Side-chain edits in a nanobody designed against a YCII-related domain-containing protein

The target is a YCII-related domain-containing protein from Nocardiaceae, possibly a single domain of it: MTVYAVQYRYSPELAGERQSARPQHNEWLQSLIARGTALCTGPFADGSGGLLIFESPSRLDLDEILAGDPFSVHNLIHETVIHEWKPLHGRVG

The starting nanobody, numbered sequentially along its chain: EVQLVESGGGLVQAGGSLRLSCVASGITVEDSDLAWYRQPPGNERDWVATIEPGGITYADSVKGRFTVSRDNAKNTLYLQMNSLEPEDTATYYCWDDYNNIWGQGTLVTVSS

All structures, and all verdicts on whether an edit strengthens, weakens or preserves binding, are computed rather than measured.

The first variant carries D97N in CDR3. The binder's D97 lies against target R22, forms a salt bridge with it, and hydrogen bonds to target N26 through both backbone and side chain. It seems that D97N, placed in the starting design, is favorable to predicted binding, and it is kept. N97 retains the packing and the hydrogen bonds, while R22 pairs instead with the binder's D33, and binder N100 loses contact with target Q30. The neutral amide may satisfy this site without the cost of partly burying a charge.

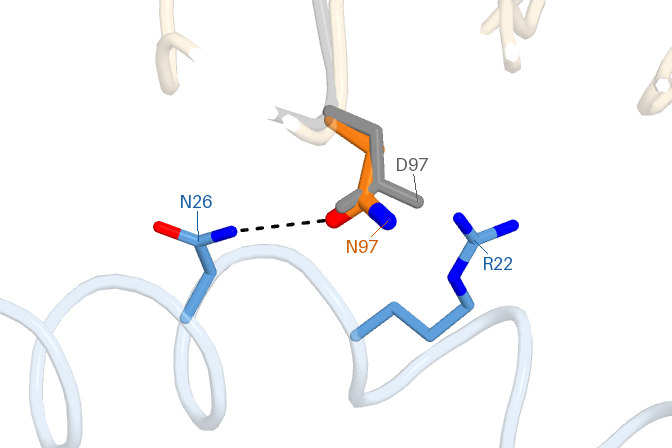
D97N beside target R22 and N26, with the old side chain in gray, the new one in orange and the target's residues in blue. These views use one predicted model apiece and draw its polar contacts as dashes; the text follows the consensus of the predictions, so the two can differ.

T57L alters a CDR2 threonine that only grazes target Q19. The computed consequence for complex formation is a gain, and the edit is carried forward. L57 packs against Q19, probably because its longer nonpolar side chain can cover the methylene groups of the glutamine.

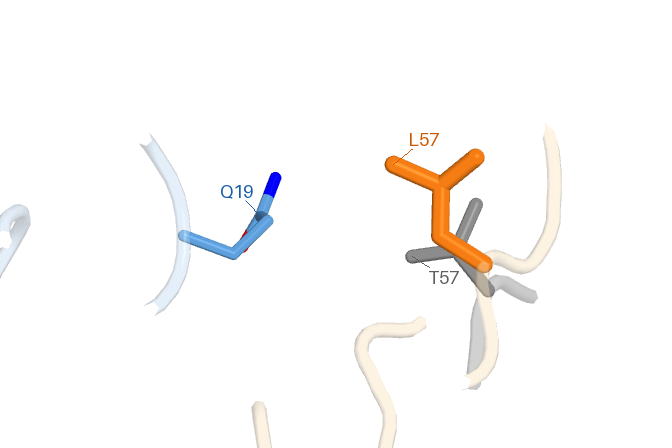
T57L beside target Q19.

N100L replaces a CDR3 asparagine that rests on target N26. This variant's predicted affinity is lower than that of the best design so far, so the edit is dropped. L100 reaches target N26, E27 and Q30, but the binder loses the packing of W95 on target R22 and the backbone hydrogen bonds from N97 to N26 and from Y98 to Q30. The leucine appears to gain its contacts at the expense of the rest of the loop.

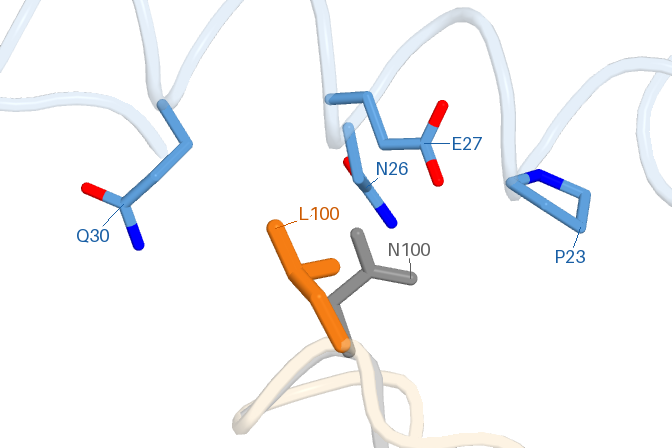
N100L with target P23, N26, E27 and Q30.

L57R changes the leucine packed against target Q19. In the best design so far, it appears unfavorable to modelled binding, and L57 stays. R57 merely brushes target A15 and Q19. A flexible, charged side chain presumably prefers solvent to lying against the glutamine.

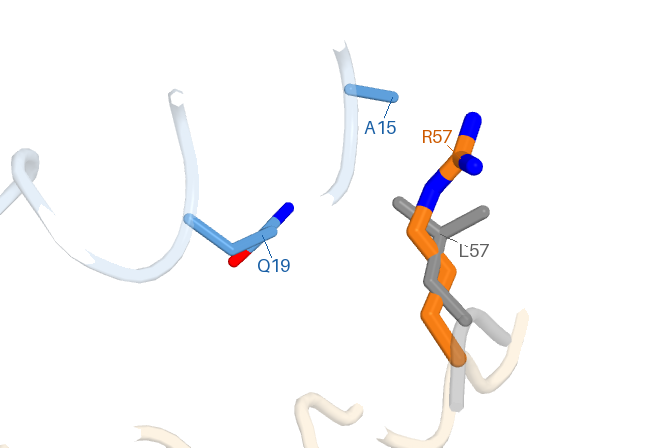
L57R with target A15 and Q19.

The next variant combines W95Y and N100P in CDR3. The binder's W95 packs against target R22, P23 and N26, and its N100 against N26. The pair brings a predicted gain in complex formation, and both edits are kept. Y95 still covers P23 and exchanges the other packing for a hydrogen bond to N26. P100 lies against N26 and Q30, while binder Y98 loses its backbone bond to Q30. Tyrosine may supply a better-placed polar group and proline may stiffen the loop, but this variant cannot separate their contributions.

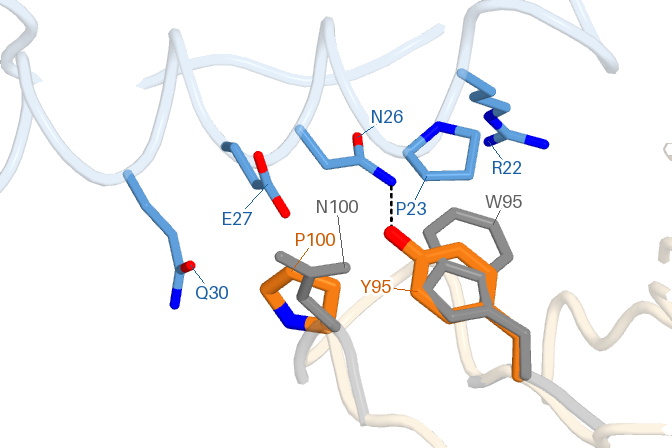
W95Y and N100P with target R22, P23, N26, E27 and Q30.

Y95D and P100M replace the tyrosine that engages target P23 and N26 and the proline that touches N26 and Q30. Predicted affinity is far lower than that of the best design so far, and neither edit is kept. D95 makes no lasting contact, although M100 preserves the packing and adds a backbone hydrogen bond to Q30. Binder Y98 meets target P43, but the binder's D33 and L57 lose target R22 and Q19, respectively. Removing the ring from P23 is a plausible cause, though the methionine may share the blame.

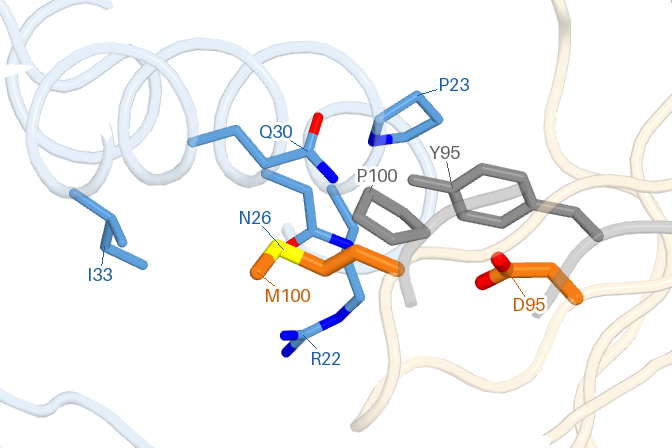
Y95D and P100M with target R22, P23, N26, Q30 and I33.

Y95W restores the original tryptophan in place of the tyrosine on target P23 and N26, leaving binder P100 in position. The edit seems strongly unfavorable to predicted binding, so Y95 remains. W95 again packs against R22, P23 and N26, but the hydrogen bond to N26 disappears and P100 no longer rests on that residue. With proline at 100, the tyrosine therefore matters in its own right, probably because it offers a hydroxyl and takes up less room than the indole.

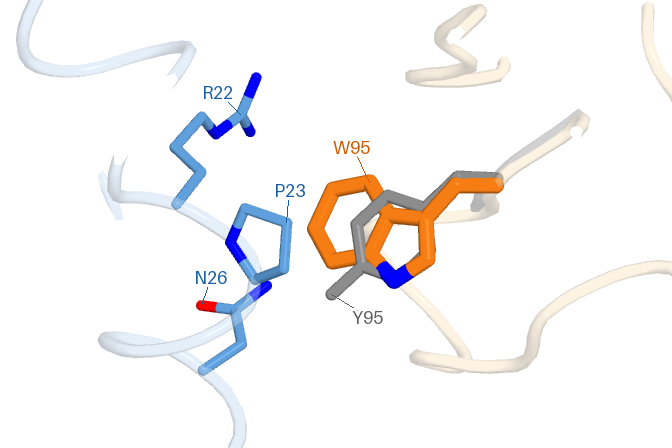
Y95W with target R22, P23 and N26.

N97D reverts the asparagine that packs on target R22 and hydrogen bonds to R22 and N26. The computed effect on complex formation is a loss, and N97 is retained. D97 recovers its salt bridge with R22 but lacks the backbone bond to N26. The binder's D33 also loses R22, and its L57 loses target Q19. Asparagine is thus preferred in both backgrounds, which suggests that neutral hydrogen bonding suits this position better than an ion pair.

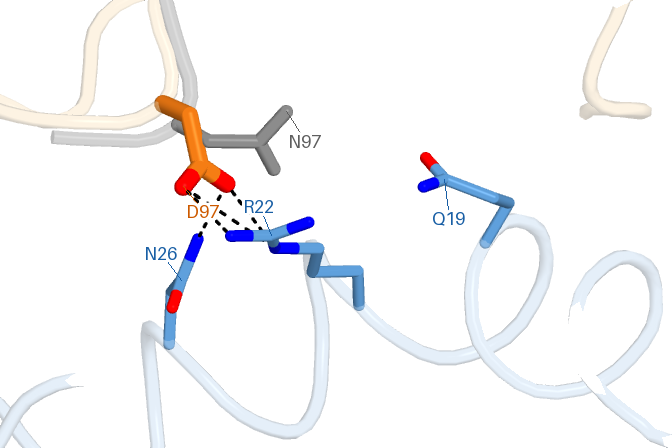
N97D with target Q19, R22 and N26.

G55S adds a small side chain to a CDR2 glycine that has no regular contact with the target. The variant's predicted affinity is about the same as that of the best design so far, and the edit is not adopted. S55 also stays clear of the target, which likely explains the indifference.

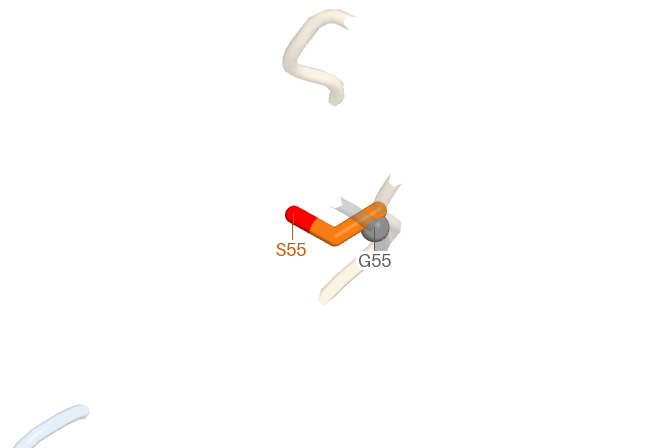
G55S, with no target residue near enough to be drawn.

T50D and L57Y are made together in CDR2. The binder's T50 hydrogen bonds to target Q19, and both T50 and L57 pack against it. The pair appears highly unfavorable to modelled binding and is discarded. D50 keeps the threonine's contacts and adds a salt bridge with target R22, whereas Y57 has no steady contact. The lost leucine packing, the cost of desolvating a carboxylate, or both may outweigh the new ion pair.

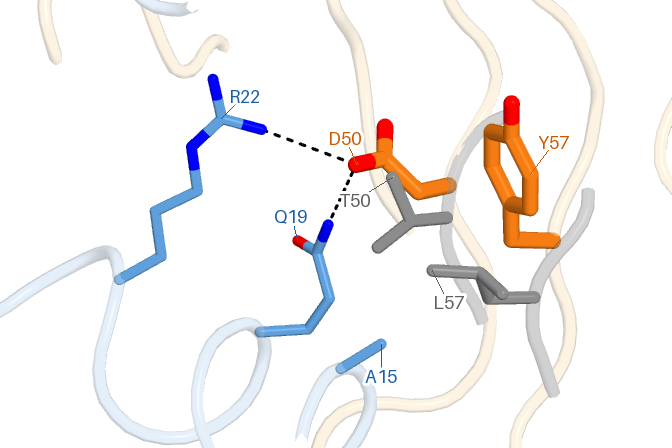
T50D and L57Y with target A15, Q19 and R22.

Y95Q and N99S change the tyrosine bound to target P23 and N26 and a CDR3 asparagine at the fringe of target Q30. The predicted consequence is a large loss in complex formation, and both edits are dropped. Q95 scarcely reaches P23, and S99 only skims N26. Binder Y98 picks up target P43, but the binder's D33, L57 and N97 lose their salt bridge to R22, packing on Q19 and side-chain bond to N26, respectively. Although the edits are not separated, the result fits the idea that a polar group at 95 is insufficient without the ring.

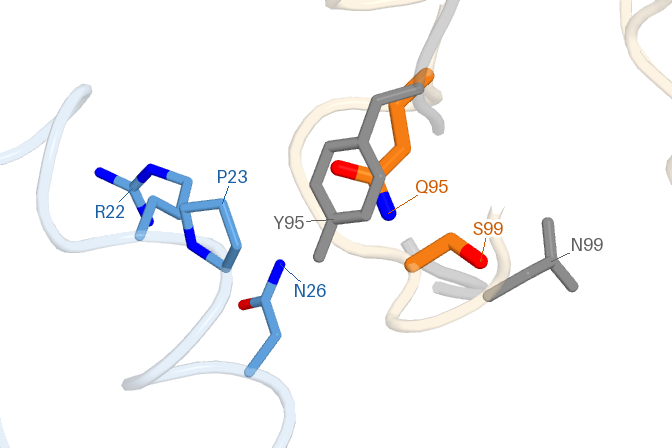
Y95Q and N99S with target R22, P23 and N26.

Y98K replaces a CDR3 tyrosine that makes no persistent contact with the target. Seemingly, this variant's predicted affinity is higher than that of the best design so far, and the edit is carried forward. K98 makes no persistent contact either, so the contacts do not explain the gain. An effect on loop conformation or long-range electrostatics is possible.

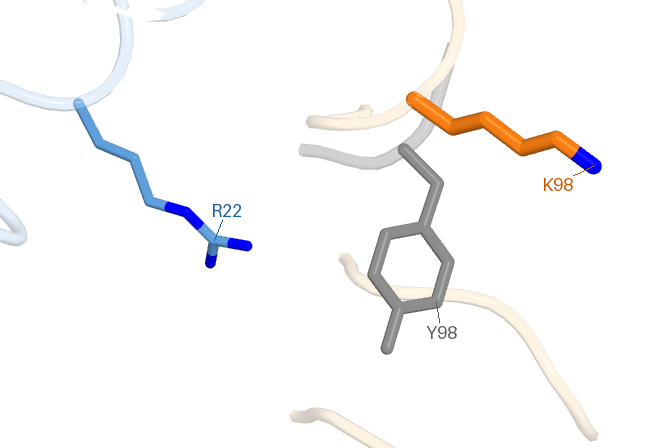
Y98K with target R22.

D33N removes the charge from the CDR1 aspartate that forms a salt bridge with target R22. The edit seems inconsequential for predicted binding, and D33 stays. N33 hardly touches R22, and the binder's framework residue W47 loses its packing on target S20. The salt bridge apparently adds little, which makes it an unlikely explanation for the earlier gain from D97N.

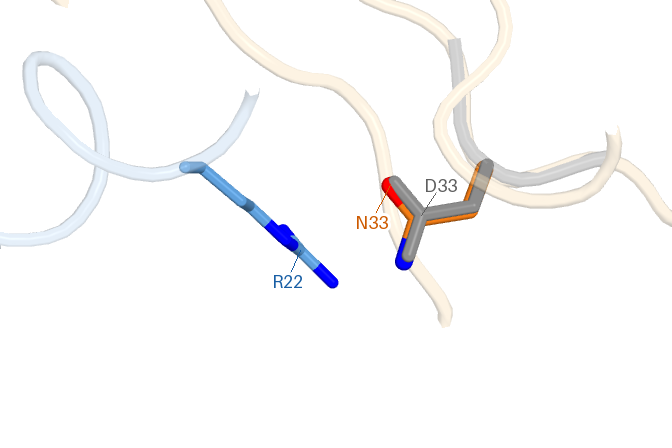
D33N with target R22.

G54A and L57M alter a CDR2 glycine that grazes target A45 and the leucine on target Q19. They make no clear difference to computed complex formation, and neither is adopted. A54 remains marginal to A45, while M57 packs against Q19 as leucine does. Methionine probably substitutes because it offers a similar aliphatic surface.

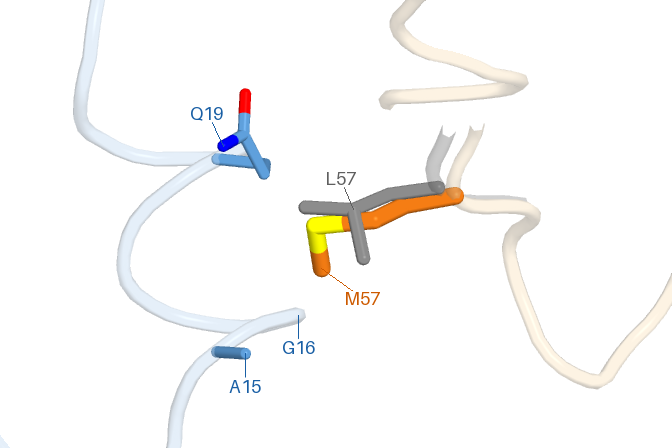
L57M with target A15, G16 and Q19.

N99Y places an aromatic ring at the CDR3 position that lightly touches target Q30. Predicted affinity roughly matches that of the best design so far, which keeps N99. Y99 hydrogen bonds to Q30 through the backbone, an interaction that needs no particular side chain, so the ring seems to add little.

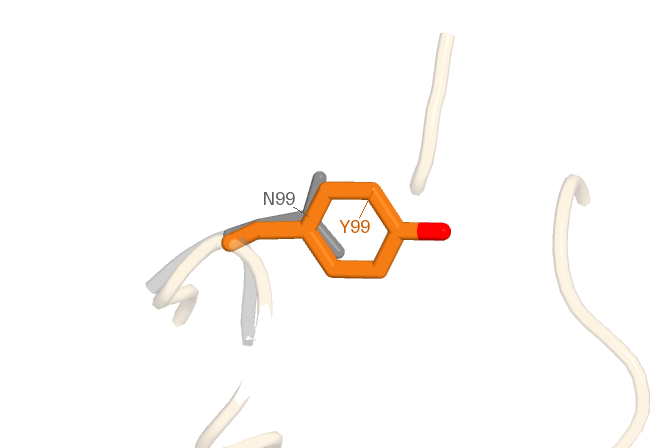
N99Y, with no target residue near enough to be drawn.

G54H enlarges the CDR2 glycine at the edge of target A45. In the best design so far, it appears neutral for modelled binding and is not taken up. H54 does pack against A45, but this contact with a target loop may be too peripheral to matter.

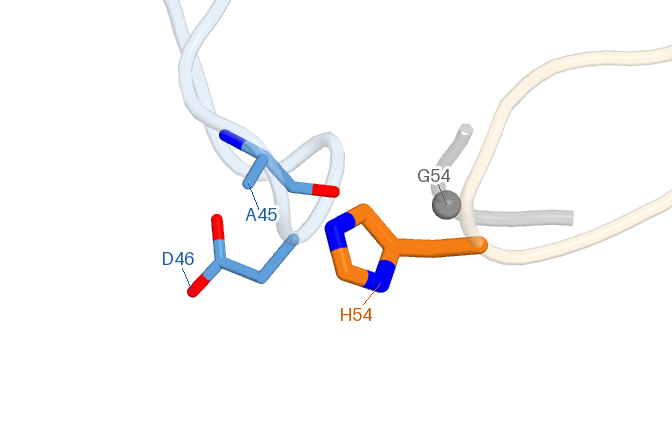
G54H with target A45 and D46.

The best design overall carries T57L, W95Y, D97N, Y98K and N100P. It is predicted to bind far better than the starting design, and its interface is modelled with confidence.

Its sequence is: EVQLVESGGGLVQAGGSLRLSCVASGITVEDSDLAWYRQPPGNERDWVATIEPGGILYADSVKGRFTVSRDNAKNTLYLQMNSLEPEDTATYYCYDNKNPIWGQGTLVTVSS

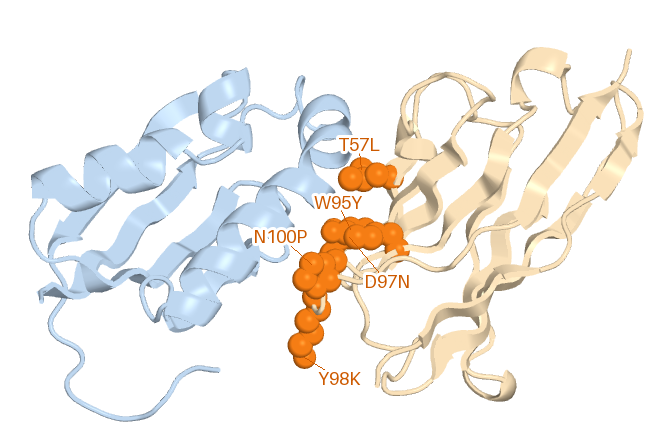
The final complex, with the target in pale blue, the binder in pale orange and the side chains that differ from the start as orange spheres.

The predictions favor a binder that covers the target's helical surface from G16 to Q30. In CDR3, they favor tyrosine at 95 to lie on target P23 and bond to N26, and neutral asparagine at 97 against R22 and N26. Proline at 100 packs on N26 and Q30, though its benefit is seen only together with Y95, and lysine at 98 helps without steady contact. Target Q19 is best served by binder T50 and an aliphatic residue at 57, leucine or apparently methionine. The binder's framework, never edited, completes the interface: Y37 bonds to the backbone of Q19, Y37 and W102 pack on P23, and W47 covers G16, Q19 and S20.

The predictions disfavor tryptophan at 95 alongside P100, aspartate at 97, arginine at 57 and leucine at 100. Variants that remove the ring at 95, or pair D50 with Y57, fare much worse, while the substitutions tried at binder positions 33, 54 and 55, and tyrosine at 99, change little. Salt bridges to target R22 and extra peripheral contacts bring no evident reward, and the modelled interface appears to depend more on close packing and neutral hydrogen bonds around target Q19, P23 and N26.